# Side-chain swaps in a minibinder against Piscirickettsia YbeD

Target, YbeD from Piscirickettsia: MKTDNFKELLEENYTWPAEYPFKFIVPKDQIDLVLALFPEQMVKQTPSKKGNYISISCKKWVQSSEAVLALYEQAAQIQGLISL

Starting design, a 93-residue minibinder: SEIERKRAKARRLMDRMVRRKRRIRRFLLAALAGRSAPIDPEDIAEQEEMARMFARELYHAFMIAIALQRKVERWYRQGDYDRVIEVLELYLR

The predicted pose of the binder on its target:
């Protein structure tokens, strides 16, 4: 999903450094792996009604489009994670 | 039965997801053309938000919607209705 096209959009639409709104949906048993991507950050967590999934929102200050893409790439290693 | 109720609920949420995707595309195309998209009576607040978004934001939202639809359709075909419901309730919230 995140492609070279996406990098161009980031560069066209952000002046770095900037606050980037990361959003994910993740199985509850993988939450600690996601939180490790946002150390010492304010992270909003919203569980699904049955509690098997958690929506994660974090506005993170990032230095570049490459930093955004690197975080998405790290997140993609987490089983069952959905990038929003 | 409980399975039939979950299947029907998953289908309704998937229909809402598809309508949201089409709505995003409509606002994206209007933004790229420098025009306003018509607002239909369903989910007026969401459409007003989309009307304020830049084309780049709408394009990103559209790519997310495409990727999510593919995943959700796979889960639905596999009979994993609980996952469809839980994920879409978070996404459409």
């Amino acid at each position: 999903m995140k492609t070279d096209n996406f990098k161009e959009l980031l560069e066209e639409n952000y002046t770095w450094p900037a606050e980037y709104p990361f959003k994910f949906i993740v199985p509850k048993d993988q939450i600690d792996l996601v939180l490790a991507l946002f150390p010492e950050q304010m992270v909003k967590q919203t569980p699904s009604k049955k509690g098997n999934y958690i929506s994660i929102s974090c506005k993170k200050w990032v230095q570049s489009s490459e930093a955004v893409l690197a975080l998405y790439e790290q997140a993609a290693q987490i089983q069952g994670l959905i990038s929003l | 039965s409980e399975i039939e109720r979950k299947r029907a609920k998953a289908r309704r949420l998937m229909d809402r997801m598809v309508r949201r995707k089409r709505r995003i595309r409509r606002f994206l195309l209007a933004a790229l053309a420098g025009r306003s998209a018509p607002i239909d009576p369903e989910d007026i607040a969401e459409q007003e938000e989309m009307a304020r978004m830049f084309a780049r934001e709408l394009y990103h939202a559209f790519m997310i919607a495409i990727a999510l639809q593919r995943k959700v359709e796979r889960w639905y075909r596999q009979g994993d209705y609980d996952r469809v419901i839980e994920v879409l309730e978070l996404y459409l919230r």

The site on YbeD included a helical patch (F6, L9, L10, N13), a strand surface (I25, T46, Y53, I54, S55), a polar loop from S48 to N52, and a largely nonpolar loop from I82 to L84. The binder faced the helical patch with helix 3, and the strands and polar loop with helix 4. All structures and binding outcomes described here were computed, not measured.

1. The first variant swapped L to D at position 90 of binder helix 4, where the leucine lay against target I25, T46, S48, Y53, I54 and S55. Predicted affinity was severely compromised, and the starting design was kept. No reliable binding pose emerged, probably because a short, charged side chain is costly to bury on this partly nonpolar surface.

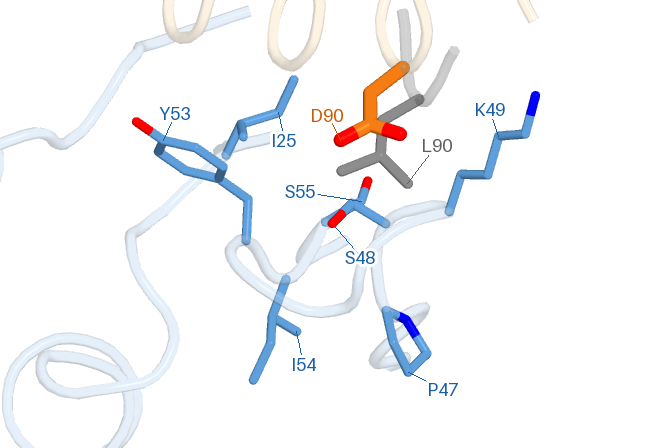
L to D at binder position 90, with the old side chain in gray, the new one in orange, and target residues including I25, Y53 and S55 in blue. The close-ups each come from a single predicted structure, whose polar contacts are dashed; the text goes by what most predictions agree on, which may be fewer bonds.

2. The same strand-facing leucine was swapped from L to S at position 90. With serine, engagement with the target was expected to be greatly impaired, so L90 stayed. The binder again could not be placed with confidence. Since serine is uncharged, lost nonpolar bulk may explain both results.

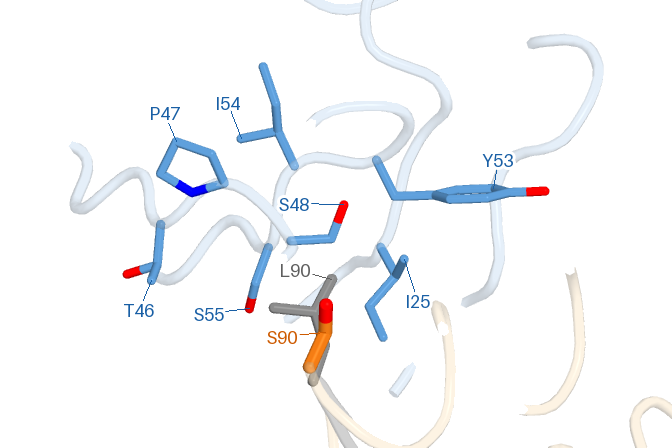
L to S at binder position 90, with target I25, T46, Y53 and S55.

3. In helix 3, R to A at position 56 replaced an arginine that rested on target N13. After the swap, predicted affinity was much higher, and this became the best design so far. A56 sat against target F6, L9 and L10, and the backbones of binder A55 and A56 hydrogen-bonded to N13. Binder F54 gained target N13 and Y14, although binder W75 lost I82, and V87 lost I25 and I82. Removing the long, charged side chain probably let helix 3 settle onto the nonpolar patch.

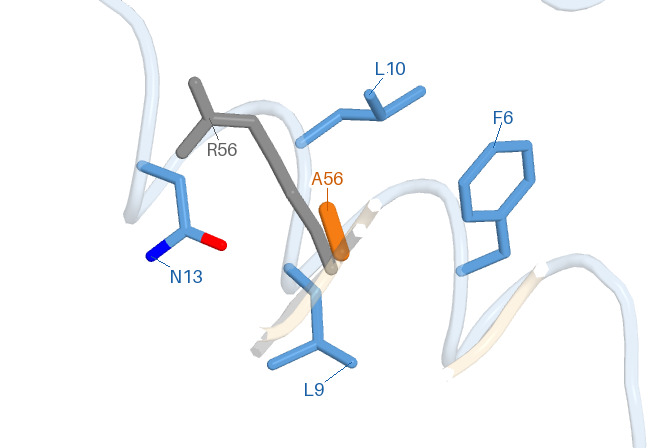
R to A at binder position 56, with the old binder laid onto the new pose beside target F6, L9, L10 and N13.

4. This variant combined M to L at position 50 in helix 2 with E to Q at position 57 in helix 3. M50 had no persistent target contact, while E57 hydrogen-bonded to target Y14. The variant was predicted to bind like the best design so far and was not kept. L50 stayed off the interface and Q57 only grazed target Y14 and P21, suggesting that the glutamate's hydrogen bond was not essential.

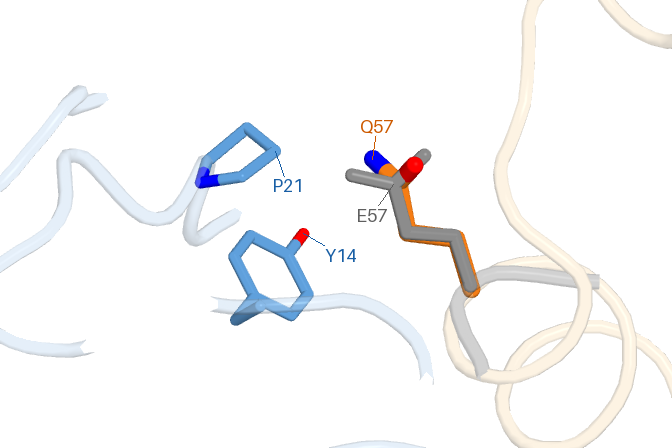
E to Q at binder position 57, with target Y14 and P21.

5. F to N at position 54, in a loop, accompanied V to I at position 87 in helix 4. F54 had touched target N13 and Y14, and V87 had touched target Y53. Predicted affinity improved, and both swaps were carried forward. N54 kept both neighbors and hydrogen-bonded to Y14, while I87 reached target I82 as well as Y53. The backbone bonds from binder A55 and A56 to N13 were lost. The amide's bond or the added nonpolar contact could explain the gain, but neither swap was tested alone.

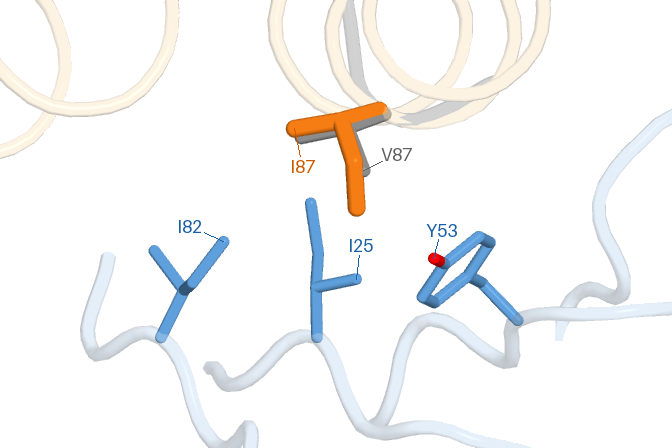
V to I at binder position 87, with target I25, Y53 and I82.

6. In helix 1, L to Y at position 32 replaced a leucine that just brushed target L9. Engagement was expected to be preserved, and the swap was not kept. Y32 rested against L9, and binder R83 gained a hydrogen bond to target Y53, but these additions apparently contributed little.

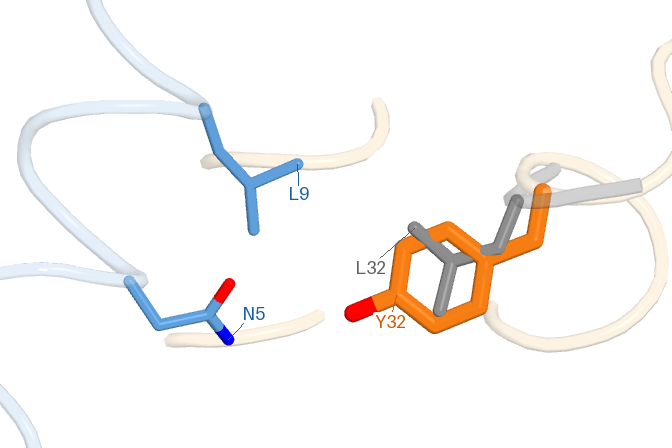
L to Y at binder position 32, with target N5 and L9.

7. The swap of H to F at position 60 changed a helix 3 residue lying against target F6 and Y72. Afterward, computed affinity was about the same, and H60 was retained. F60 kept those contacts and extended to target S83 and L84, so either ring seemed to suit this aromatic neighborhood.

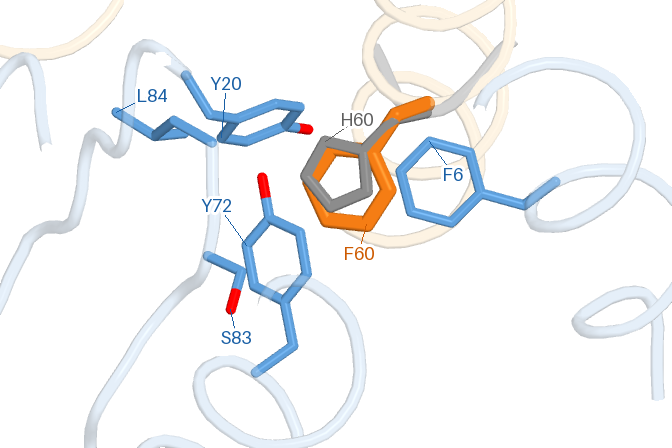
H to F at binder position 60, with target F6, Y72, S83 and L84.

8. H to V at position 60 was paired with L to Y at position 90. H60 had contacted target F6 and Y72, and L90 had covered target I25, T46, S48, Y53 and S55. Carrying both swaps, the binder was predicted to bind far worse than the best design so far, and both were dropped. V60 kept the histidine's partners. Y90 lost Y53, reached target P47 and hydrogen-bonded to T46 and S55. The larger ring may have fitted poorly, though this variant could not separate the two effects.

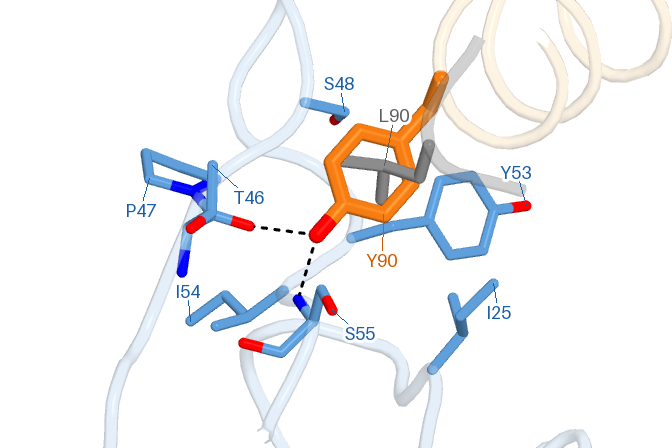
L to Y at binder position 90, with target T46, P47, Y53 and S55.

9. In helix 3, I to A at position 64 shortened a side chain that touched target S83 and L84. Modelled affinity improved, making this the best design so far. A64 touched only L84, and binder H60 gained a hydrogen bond to that residue's backbone. Removing the branched isoleucine may have let the helix sit more comfortably against the target loop.

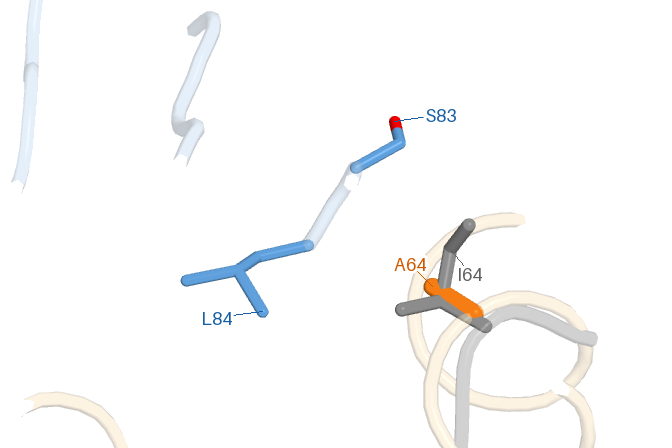
I to A at binder position 64, with target S83 and L84.

10. This variant joined N to V at position 54 with A to F at position 56. N54 had touched target N13 and hydrogen-bonded to Y14, while A56 lay on target L9 and L10. Engagement was predicted to be impaired, and neither swap was kept. F56 spread across target F6, L9, L10, N13 and Y14, but V54 made no lasting contact, and binder E57 lost Y14 and P21. The ring may have displaced its neighbors, or the missing amide may have mattered.

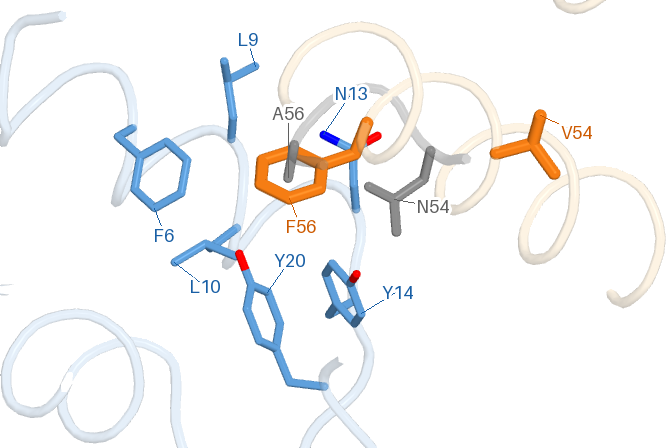
A to F at binder position 56 and N to V at position 54, with target F6, L9, L10, N13 and Y14.

11. In helix 4, E to D at position 86 shortened a glutamate that hydrogen-bonded to target S48, G51 and N52 and lay against K50 and Y53. After the swap, predicted affinity was essentially the same, and E86 stayed. D86 still bonded to S48 and now reached the backbone of target K49 and K50. The loop appeared able to hold a carboxylate at either length.

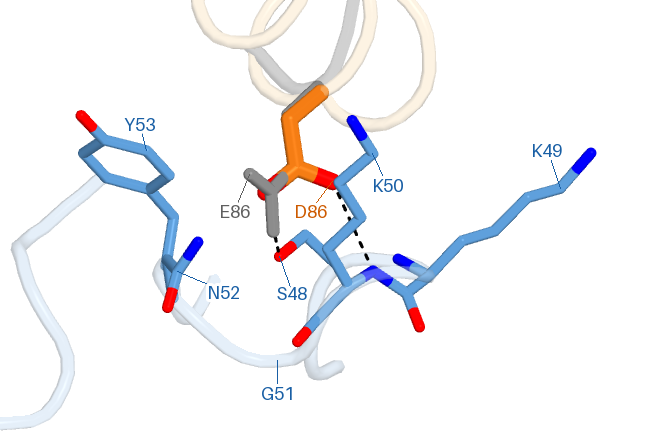
E to D at binder position 86, with target residues S48 through Y53.

12. L to F at position 68 in helix 3 came with D to L at position 82 in helix 4. L68 had touched target I82, and binder D82 had formed a salt bridge with target K50. The variant was modelled to bind like the best design so far and was set aside. F68 stayed on I82, while L82 only skimmed K50. Target I82 also gained binder K71 and lost binder I87. The salt bridge was perhaps minor, or its loss was offset.

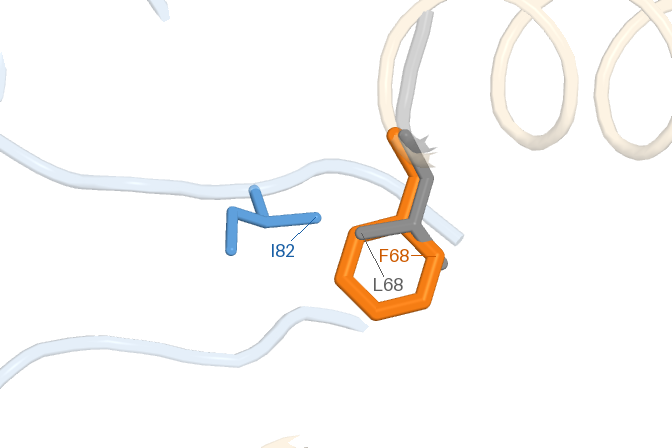
L to F at binder position 68, with target I82.

13. A to Q at position 64 lengthened the side chain resting on target L84. Predicted affinity was largely unaltered, and A64 was retained. Q64 touched target S83 and L84, as isoleucine had. This suggested that isoleucine's drawback was its branching near the backbone rather than size alone.

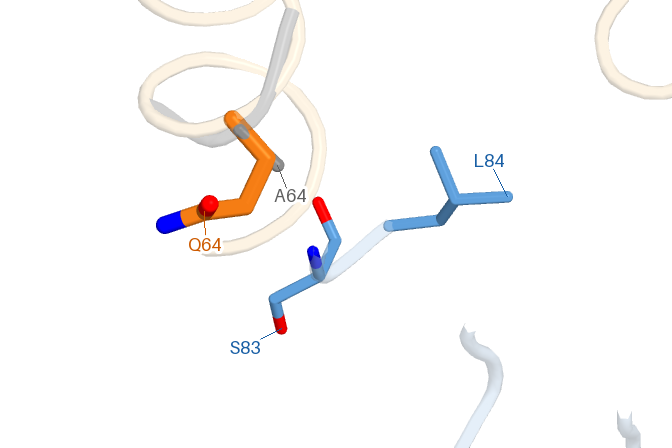
A to Q at binder position 64, with target S83 and L84.

14. L to Y at position 90 was next made alone, replacing the leucine on target I25, T46, S48, Y53, I54 and S55. Engagement was expected to be impaired, so L90 remained. Y90 again exchanged Y53 for P47 and bonded to the backbone of T46 and S55, which apparently did not make up for leucine's fit. The steeper drop in variant 8 hinted at an added cost from V60, although that variant also differed at position 64.

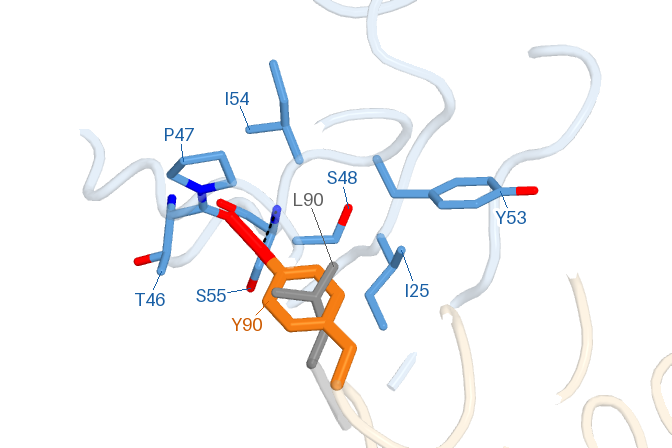
L to Y at binder position 90, with target I25, T46, P47, Y53 and S55.

15. A to S at position 64 added a hydroxyl to the residue touching target L84. After the swap, computed affinity was about the same, and alanine stayed. S64 kept L84 and hydrogen-bonded to the backbone of target S83. That bond may only have repaid the cost of removing water from the hydroxyl.

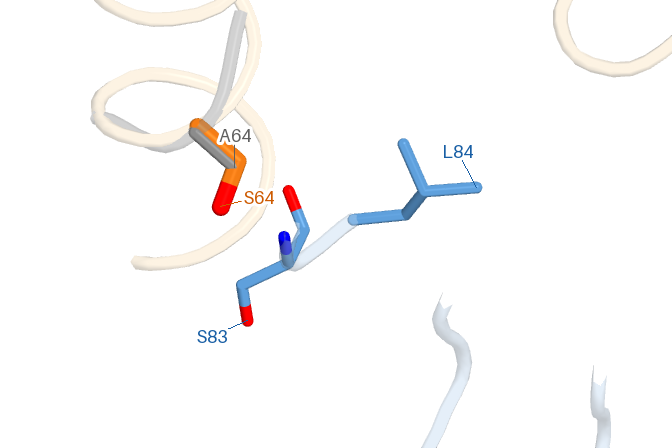
A to S at binder position 64, with target S83 and L84.

16. F to Y at position 62 altered a helix 3 residue with no stable target contact. Carrying it, the binder was predicted to bind like the best design so far, and the swap was not kept. Binder I87 gained target I25, but Y62 itself remained away from the target, which likely explained the result.

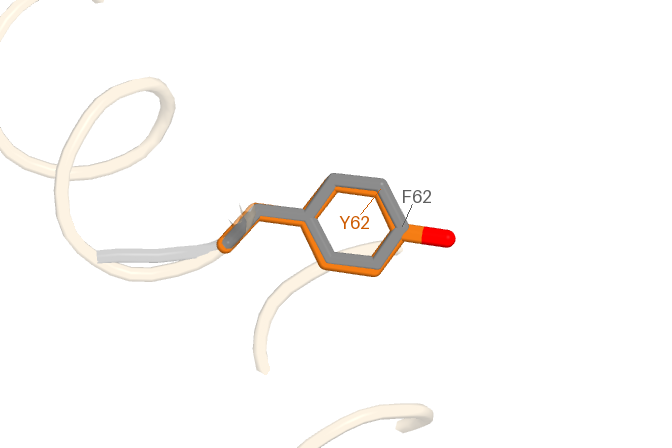
F to Y at binder position 62, with no target residue near enough to be drawn.

17. In helix 1, K to M at position 6 removed a positive charge near target K50. Predicted affinity was about unaltered, and K6 was retained. M6 made no lasting contact, and binder K9 no longer lay near target K49. Repulsion between these flexible lysines was probably weak to begin with.

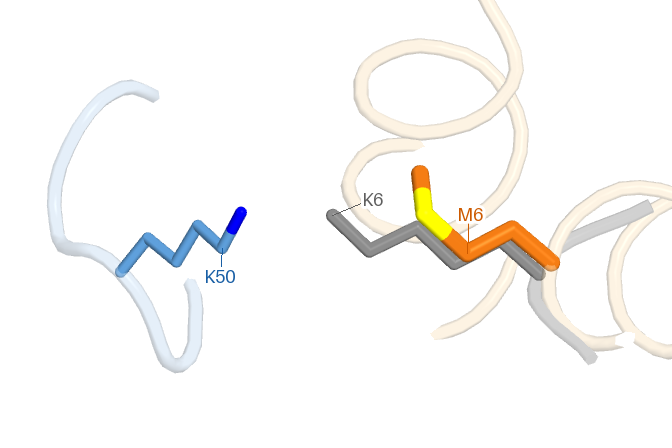
K to M at binder position 6, with target K50.

The best design overall was variant 9, which carried N54, A56, A64 and I87. It was predicted to bind far better than the starting design, and its interface was modelled with confidence.

Final design: SEIERKRAKARRLMDRMVRRKRRIRRFLLAALAGRSAPIDPEDIAEQEEMARMNAAELYHAFMAAIALQRKVERWYRQGDYDRVIEILELYLR

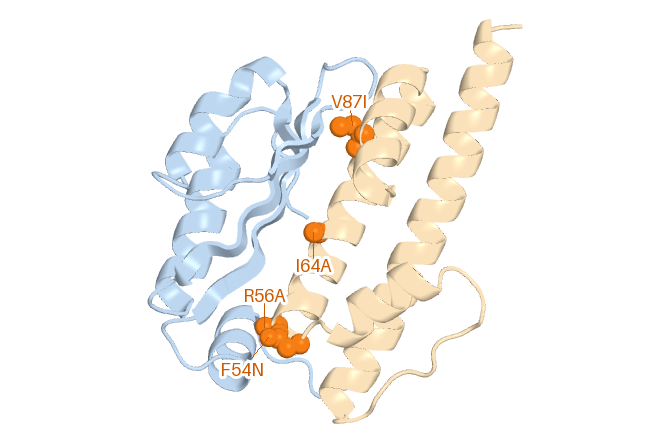
The final complex, with the target in pale blue, the binder in pale orange, and side chains that differ from the start as orange spheres.

Against YbeD, the predictions favored leucine at binder position 90, covering the target strands around I25 and Y53, and alanine at position 56, close against target L9 and L10. They also favored binder N54 and I87 as a pair, the first bonding to target Y14 and the second spanning target Y53 and I82. Position 64, beside target L84, accepted alanine, serine or glutamine. Histidine or phenylalanine served at position 60 against target F6 and Y72, and either acidic residue served at position 86 against the polar loop.

The choices to avoid were aspartate, serine or tyrosine at position 90, arginine at 56, isoleucine at 64, and V54 combined with F56. Adding contacts or removing like charges at the edge of the site brought no predicted gain.